The starting design was a 92-residue minibinder directed at an XRE family transcriptional regulator from Chitinophagaceae. All structures and binding effects described here were computed, and none was measured in a laboratory.

Target sequence: MENSRYPNKLKLFRTCFGYSQKKVVTMLGLTDTSILSRWEHGLTTPRLDHVFLLARMYHSTPHELFDCLWEAAGNEHSLSGQFDHSNSQQSFSP

Starting binder sequence: MAEEARELIRLMDELRRRGFIITRRRYRRIDRLARLLARNGAVPKDPVFLALLKEAYRKSRAGRPISEDQKRAFRKQIRRFRRKLRGVIAAA

Computed backbone of the complex, before any changes:
């Protein structure tokens, strides 16, 4: 968990929806639950098309499901830091 | 924000009592209250609650209840969210 390379909320949404891993992989048109398990543990990432399908399935968005990656991308290209901390409307939150 | 939290608790309790069948008007009100409380920092944003709420509304439009597994998950999520909302009320 703490050593997850790609932290995400996939397992949280799946379990809260009451879906088994088998049900989700079947809905994605896949056969092997091990690939979903690797995504959920953050060992690998899904292809973009699977991210969109999961987001639709869970009534969510890619940046909610992968919120840590979304925020990390913002920190890497910090709009506040890159545009001076004096303020930028491009910053995510002053 | 205490008043908004109290209203949200009442609406969530009603949703549960009605077997998670929800009208468009009730769905929009619950959704707005949850987002308002999160936007104002009174509670953390709860995207799972909002997702389950949307699923319940989707099924309600189709004249169908959510599954028993989904009801159990939603009850659990409501209990957790309710506890946070009670904290907002107590802090007021």
């Amino acid at each position: 968990m703490e050593n997850s390379r790609y932290p995400n909320k996939l397992k949280l949404f799946r379990t809260c929806f009451g879906y088994s891993q088998k049900k989700v992989v079947t809905m994605l048109g896949l056969t092997d639950t091990s690939i979903l398990s690797r995504w959920e543990h953050g060992l690998t990432t899904p292809r973009l098309d699977h991210v969109f399908l999961l987001a639709r399935m869970y009534h969510s968005t890619p940046h909610e499901l992968f919120d840590c990656l979304w925020e990390a991308a913002g920190n890497e290209h910090s709009l506040s830091g890159q545009f001076d901390h004096s303020n930028s409307q491009q910053s995510f939150s002053p | 924000m205490a008043e908004e939290a109290r209203e949200l608790i009442r609406l969530m309790d009603e949703l549960r009592r009605r077997g998670f069948i929800i009208t468009r008007r009730r769905y929009r009100r619950i959704d707005r209250l949850a987002r308002l409380l999160a936007r104002n920092g009174a509670v953390p944003k709860d995207p799972v609650f909002l997702a389950l709420l949307k699923e319940a509304y989707r099924k309600s439009r189709a004249g169908r209840p959510i599954s028993e597994d989904q009801k159990r998950a939603f009850r659990k999520q409501i209990r957790r969210f309710r506890r946070k909302l009670r904290g907002v009320i107590a802090a007021a």

The binder sat on the target mainly through its third helix. There, P47, V48, A51 and L52 covered a largely nonpolar patch formed by the target's helical residues L12, F13, C16 and F17. Binder A51, K54 and E55 reached H59 in a target loop, with E55 hydrogen bonding to it and also resting against F17. From a binder loop, K45 formed a salt bridge with target E64, while A73 in helix 4 lay against target C16.

Each variant was compared with its parent, the best design up to that point. Mutations always refer to the binder.

## Variant 1: positions 47 and 69

The pair P47->G and D69->K was predicted to improve binding. In helix 3, proline had rested on target F13, whereas glycine only grazed F13 and E64. In helix 4, aspartate had hardly reached the target's loop residue G18, and the longer lysine settled against it. The salt bridge from binder K45 to target E64 disappeared. Better reach toward G18 may have outweighed these losses, although neither mutation was tested alone. This variant became the parent.

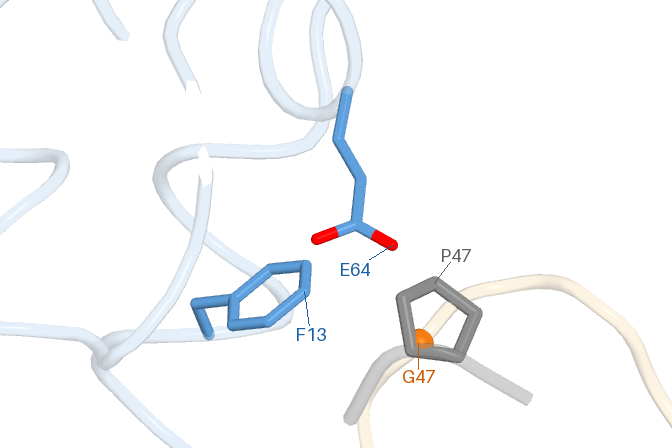
P47->G near target F13 and E64, with the old side chain in gray, the new one in orange and target residues in blue. Here and below, any dashes link polar atoms that lie close in one sampled model; a bond that most other predictions lack is treated as absent in the text.

## Variant 2: positions 46 and 70

With D46->V and Q70->W, the design ranked far lower, and no reliable binding pose emerged. In the parent, the loop residue D46 lay against target L12, and Q70 in helix 4 both touched target F17 and hydrogen bonded to its backbone. Valine removed a charge, while tryptophan replaced a flexible amide with a bulky ring system. Either could have been responsible, and both were discarded.

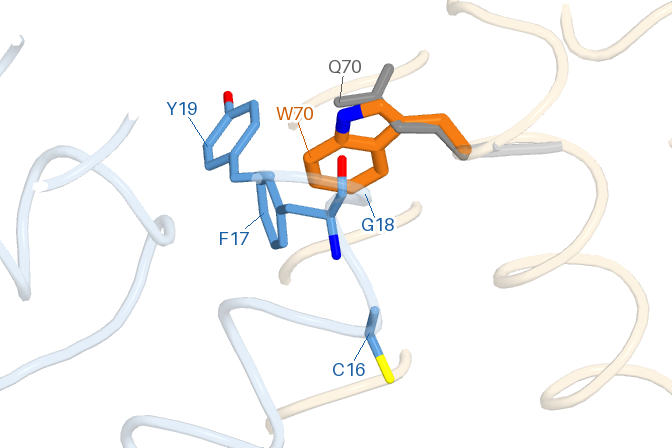
Q70->W, laid onto the parent's pose, with target C16, F17, G18 and Y19.

## Variant 3: position 48

V48->K alone was predicted to impair binding severely. The parent's valine, in helix 3, nestled among target L12, F13 and C16, but the lysine variant could not be placed with confidence. Burying a charged group means stripping away its water, and this nonpolar patch probably offered little in return. Valine stayed.

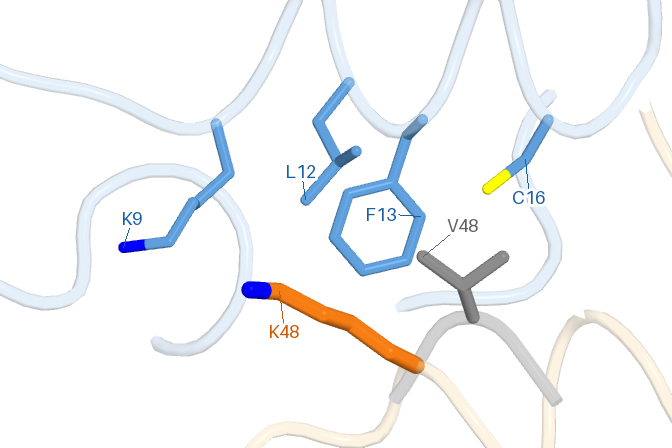
V48->K beside target K9, L12, F13 and C16.

## Variant 4: position 70

The single mutation Q70->L scored far below the parent and left the binding arrangement uncertain. Leucine is similar in size to glutamine and could in principle lie against target F17, but its side chain cannot hydrogen bond to that residue's backbone. This suggested that nonpolar contact was not enough here, and the parent was kept.

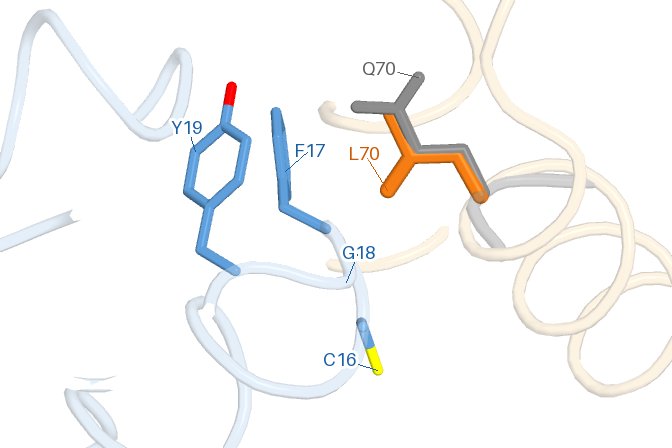
Q70->L, superimposed on the parent's pose, with target C16, F17, G18 and Y19.

## Variant 5: position 77

Q77->L, in helix 4, ranked far lower and gave no dependable pose. The glutamine had only brushed target C16, so the contacts did not explain a loss of this size. The mutation was dropped.

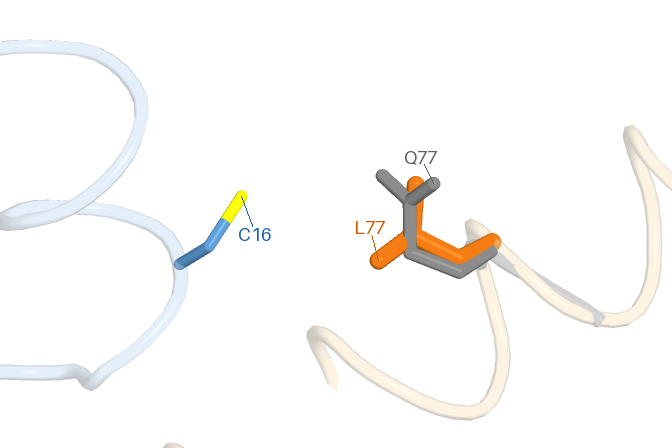
Q77->L near target C16, shown on the parent's pose.

## Variant 6: positions 22, 24 and 51

Together, I22->T, R24->E and A51->G were predicted to impair binding greatly, and the complex could not be modelled reliably. Neither binder I22, in a loop, nor R24, in helix 2, had made lasting contact with the target. A51, however, sat against target F13, F17 and H59. Glycine removed its methyl group and tends to destabilize helices, making it a plausible cause, though the other mutations might have disturbed the binder's fold. None was retained.

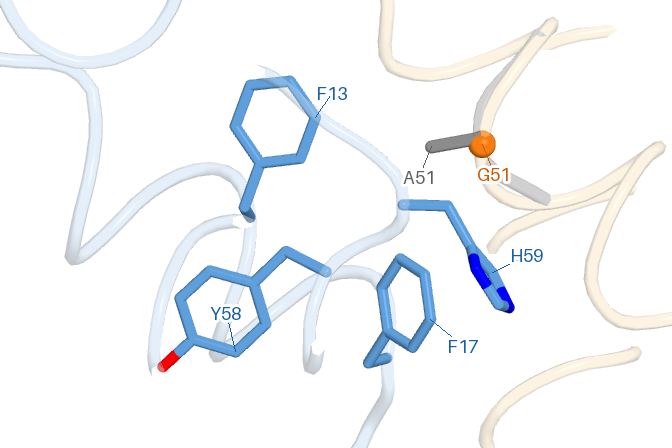
A51->G, placed on the parent's pose, among target F13, F17, Y58 and H59.

## Variant 7: position 73

A73->N was predicted to improve binding. Alanine in helix 4 had simply rested on target C16. Asparagine kept that contact and added hydrogen bonds to the backbone of T15 and C16. Backbone groups near the end of a helix often lack partners within it, so a short amide was probably well suited to this spot. As the only change, N73 could take the credit, and it entered the new parent.

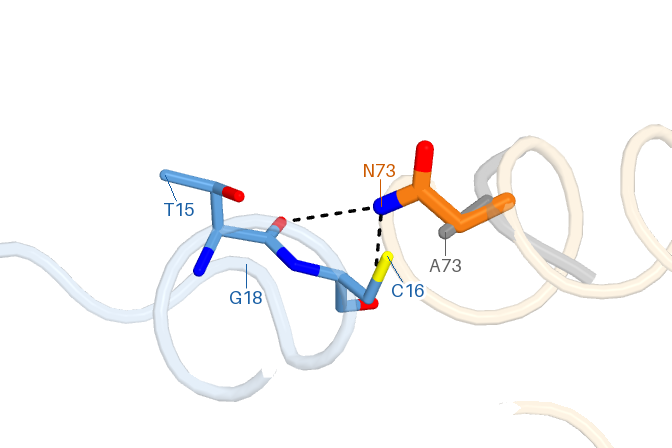
A73->N alongside target T15, C16 and G18.

## Variant 8: positions 46, 70 and 73

The combination of D46->E, Q70->W and N73->S scored far below the parent, with no trustworthy pose. In this parent, D46 touched target L12 and made a backbone hydrogen bond with target K9. Glutamate kept the charge but lengthened the side chain. The other mutations replaced the helix 4 amides that bonded to the target backbone at T15, C16 and F17. Given the result with leucine, losing Q70 may have been enough to explain the outcome. All three were set aside.

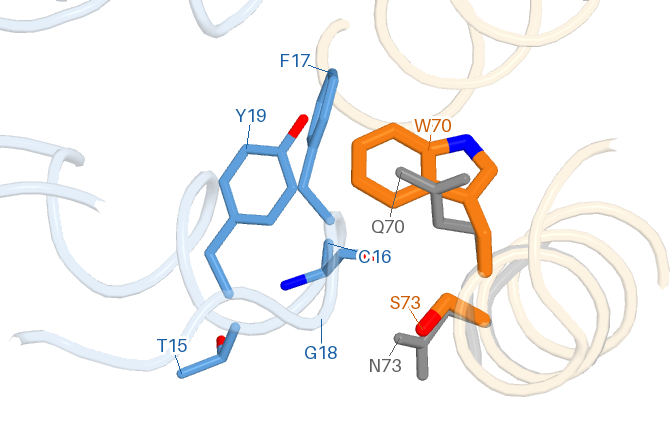
Q70->W and N73->S, overlaid on the parent's pose, with target T15, C16, F17, G18 and Y19.

## Variant 9: positions 52, 55 and 58

L52->F, E55->M and R58->L, all in helix 3, together ranked far lower and yielded no convincing complex. In the parent, L52 and E55 lay against target F17, E55 also hydrogen bonded to target H59, and R58 just reached H59. Phenylalanine may have crowded F17, while methionine was a poor substitute for a hydrogen-bonding carboxylate. The effects could not be separated, and the parent stood.

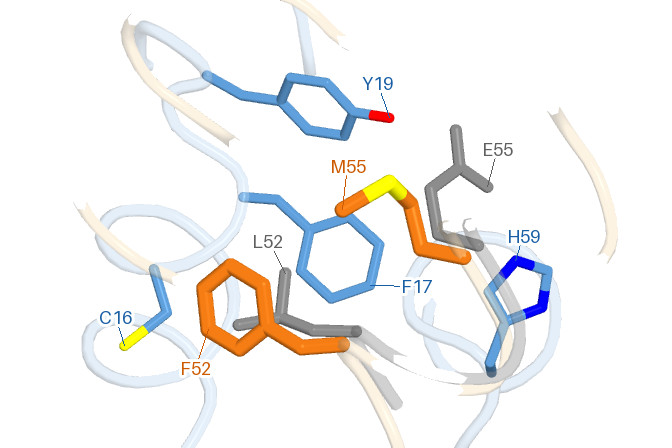
E55->M and L52->F on the parent's pose, near target C16, F17, Y19 and H59.

## Variant 10: positions 52 and 55

Combining L52->K with E55->Q was predicted to impair binding sharply, and the pose was again unresolved. Glutamine could in principle have preserved the hydrogen bond to target H59. Lysine, by contrast, put a charge where leucine had covered the ring of target F17, making it the likelier, though unproven, cause. Neither was carried forward.

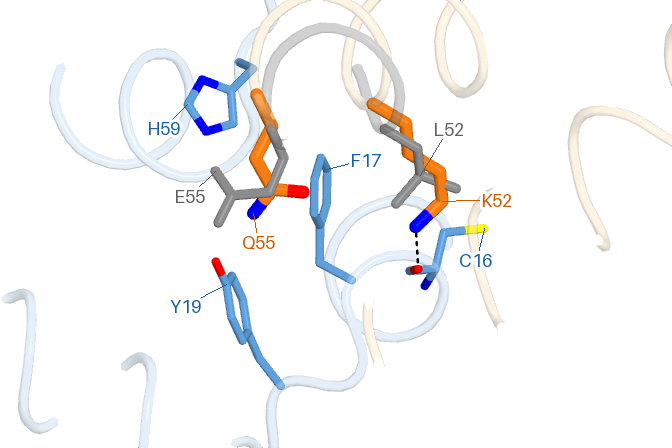
E55->Q and L52->K with target C16, F17, Y19 and H59.

## Variant 11: positions 55, 68 and 87

A variant carrying E55->H, E68->R and G87->A scored above the parent. Like glutamate, H55 touched target F17 and H59 and hydrogen bonded to H59, now with a ring that may have suited these aromatic neighbors. Positions 68 and 87 in helix 4 made no persistent target contact before or after, although alanine may have steadied the helix.

Elsewhere, binder K45 regained its salt bridge with target E64, and binder D46 lost its contacts with target K9 and L12. The gain could not be assigned to one mutation, and all three passed into the parent.

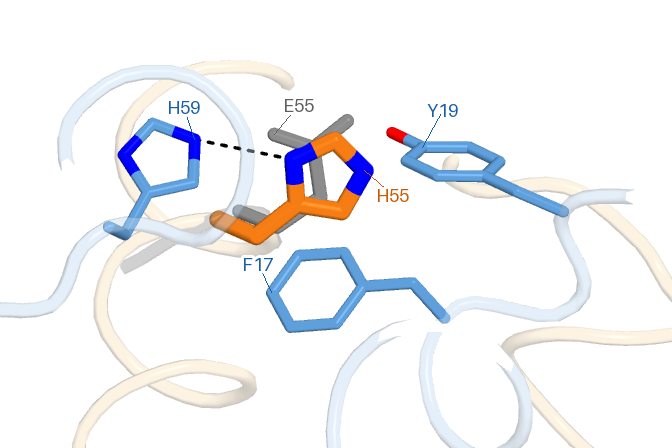
E55->H next to target F17, Y19 and H59.

## Variant 12: positions 45 and 55

K45->Y with H55->Y was predicted to impair binding. Y45 lay against target E64 but could not reproduce lysine's salt bridge. Y55 still touched target F17 and H59, without the hydrogen bond. Binder L52 and Q77 gained contact with target C16, while binder K54 lost touch with H59. The added packing apparently did not repay the lost polar interactions, so the parent was retained.

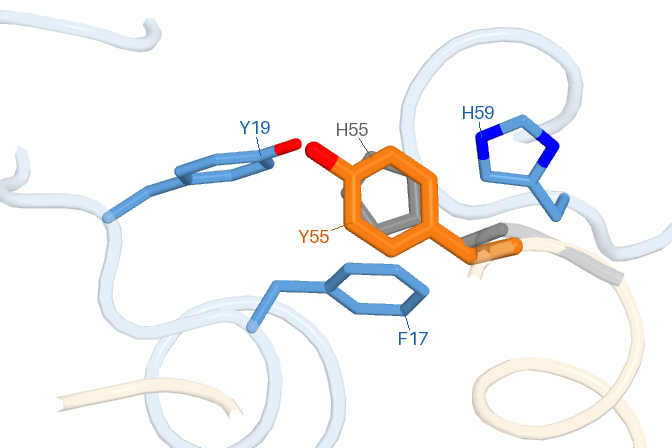
H55->Y next to target F17, Y19 and H59.

## Variant 13: positions 47 and 69

G47->Y and K69->E together ranked far lower. Tyrosine pressed against target E64, which glycine had only skimmed, and the salt bridge between binder K45 and E64 was lost. E69 still lay on target G18, and binder L52 gained contact with target C16. The large ring or the charge reversal may have been unfavorable. The missing salt bridge alone was a weak explanation, since variant 1 had ranked higher despite losing it. Both mutations were rejected.

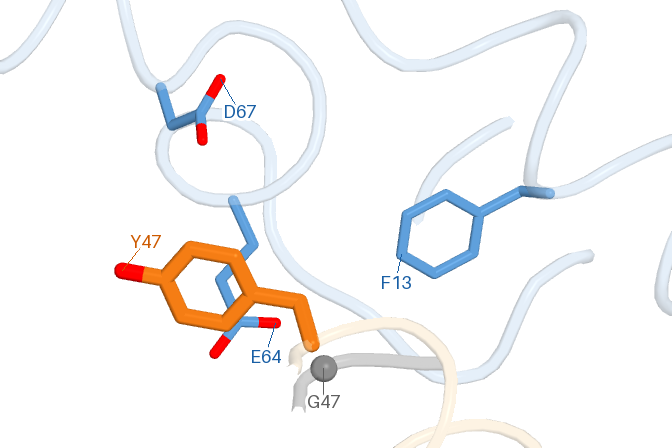
G47->Y near target F13, E64 and D67.

## Variant 14: positions 54 and 69

With K54->M and K69->Y, the design scored below the parent. Methionine kept lysine's contact with target H59. Y69 touched target F17 as well as G18 and hydrogen bonded to the backbone of T15, and binder L52 reached target C16. However, binder N73 lost its hydrogen bond to T15 and its packing against C16, and the K45 salt bridge broke. Tyrosine seemed to compete with N73 for the same stretch of target, showing how a new contact can displace an existing one. Both lysines stayed.

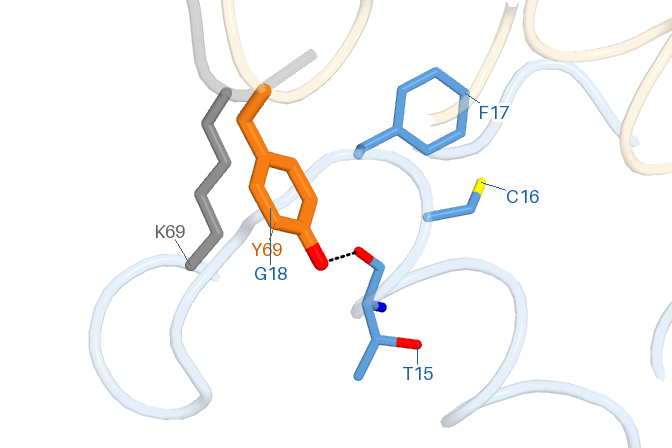
K69->Y beside target T15, C16, F17 and G18.

## Variant 15: positions 51 and 52

Pairing A51->M with L52->A was predicted to impair binding heavily, leaving no credible pose. Methionine may have overfilled the space that alanine occupied between target F13, F17 and H59, while shortening L52 probably uncovered part of F17. Moving bulk between neighboring positions evidently did not preserve the fit, and the parent was unchanged.

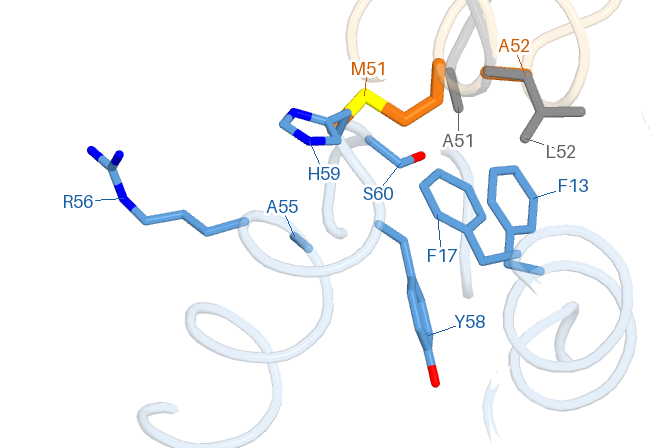
A51->M and L52->A, laid onto the parent's pose, with target F13, F17, A55, R56, Y58, H59 and S60.

## Variant 16: position 70

On its own, Q70->D ranked far lower, and its placement on the target was uncertain. Aspartate is polar, but it is shorter than glutamine, negatively charged and unable to donate a hydrogen bond from its side chain. Taken with the leucine and tryptophan variants, this suggested that meeting the backbone of target F17 depended on both glutamine's reach and its amide. Q70 was kept.

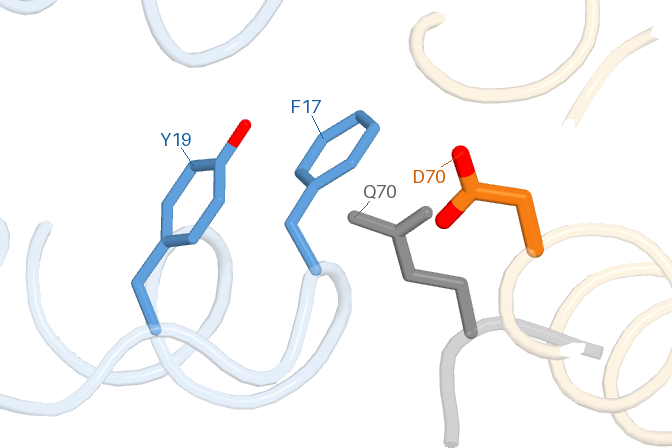
Q70->D near target F17 and Y19.

## The resulting design and its interface

The best design was variant 11, carrying P47->G, E55->H, E68->R, D69->K, A73->N and G87->A. It ranked far higher than the starting design, and its interface was predicted with confidence.

Final binder sequence: MAEEARELIRLMDELRRRGFIITRRRYRRIDRLARLLARNGAVPKDGVFLALLKHAYRKSRAGRPISRKQKRNFRKQIRRFRRKLRAVIAAA

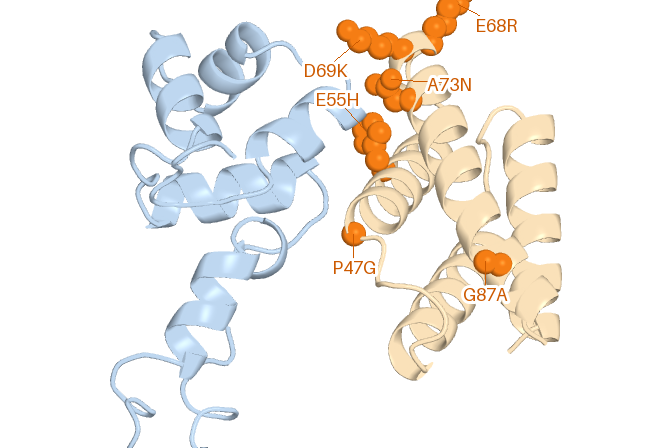
The whole final complex, with the target in pale blue, the binder in pale orange and side chains that differ from the start as orange spheres.

The predictions favored a closely fitted nonpolar center on helix 3, with binder V48, A51 and L52 covering target L12, F13, C16 and F17. Charge at position 48 was strongly disfavored, and every variant that resized A51 or replaced L52 fared badly, though always with other mutations present.

Around that center, they favored specific polar partners. The clearest were amides on helix 4, Q70 for the backbone of target F17 and N73 for that of T15 and C16. The best design also had a hydrogen-bonding H55 at target H59, flanked by binder K54 and R58, along with K69 against target G18 and K45 paired with target E64.

The modelled results argued against replacing Q70, or putting leucine at the seemingly peripheral position 77. They also discouraged tyrosine at positions 45, 47, 55 and 69, where, in the combinations tried, the larger ring came with the loss of an existing salt bridge or hydrogen bond.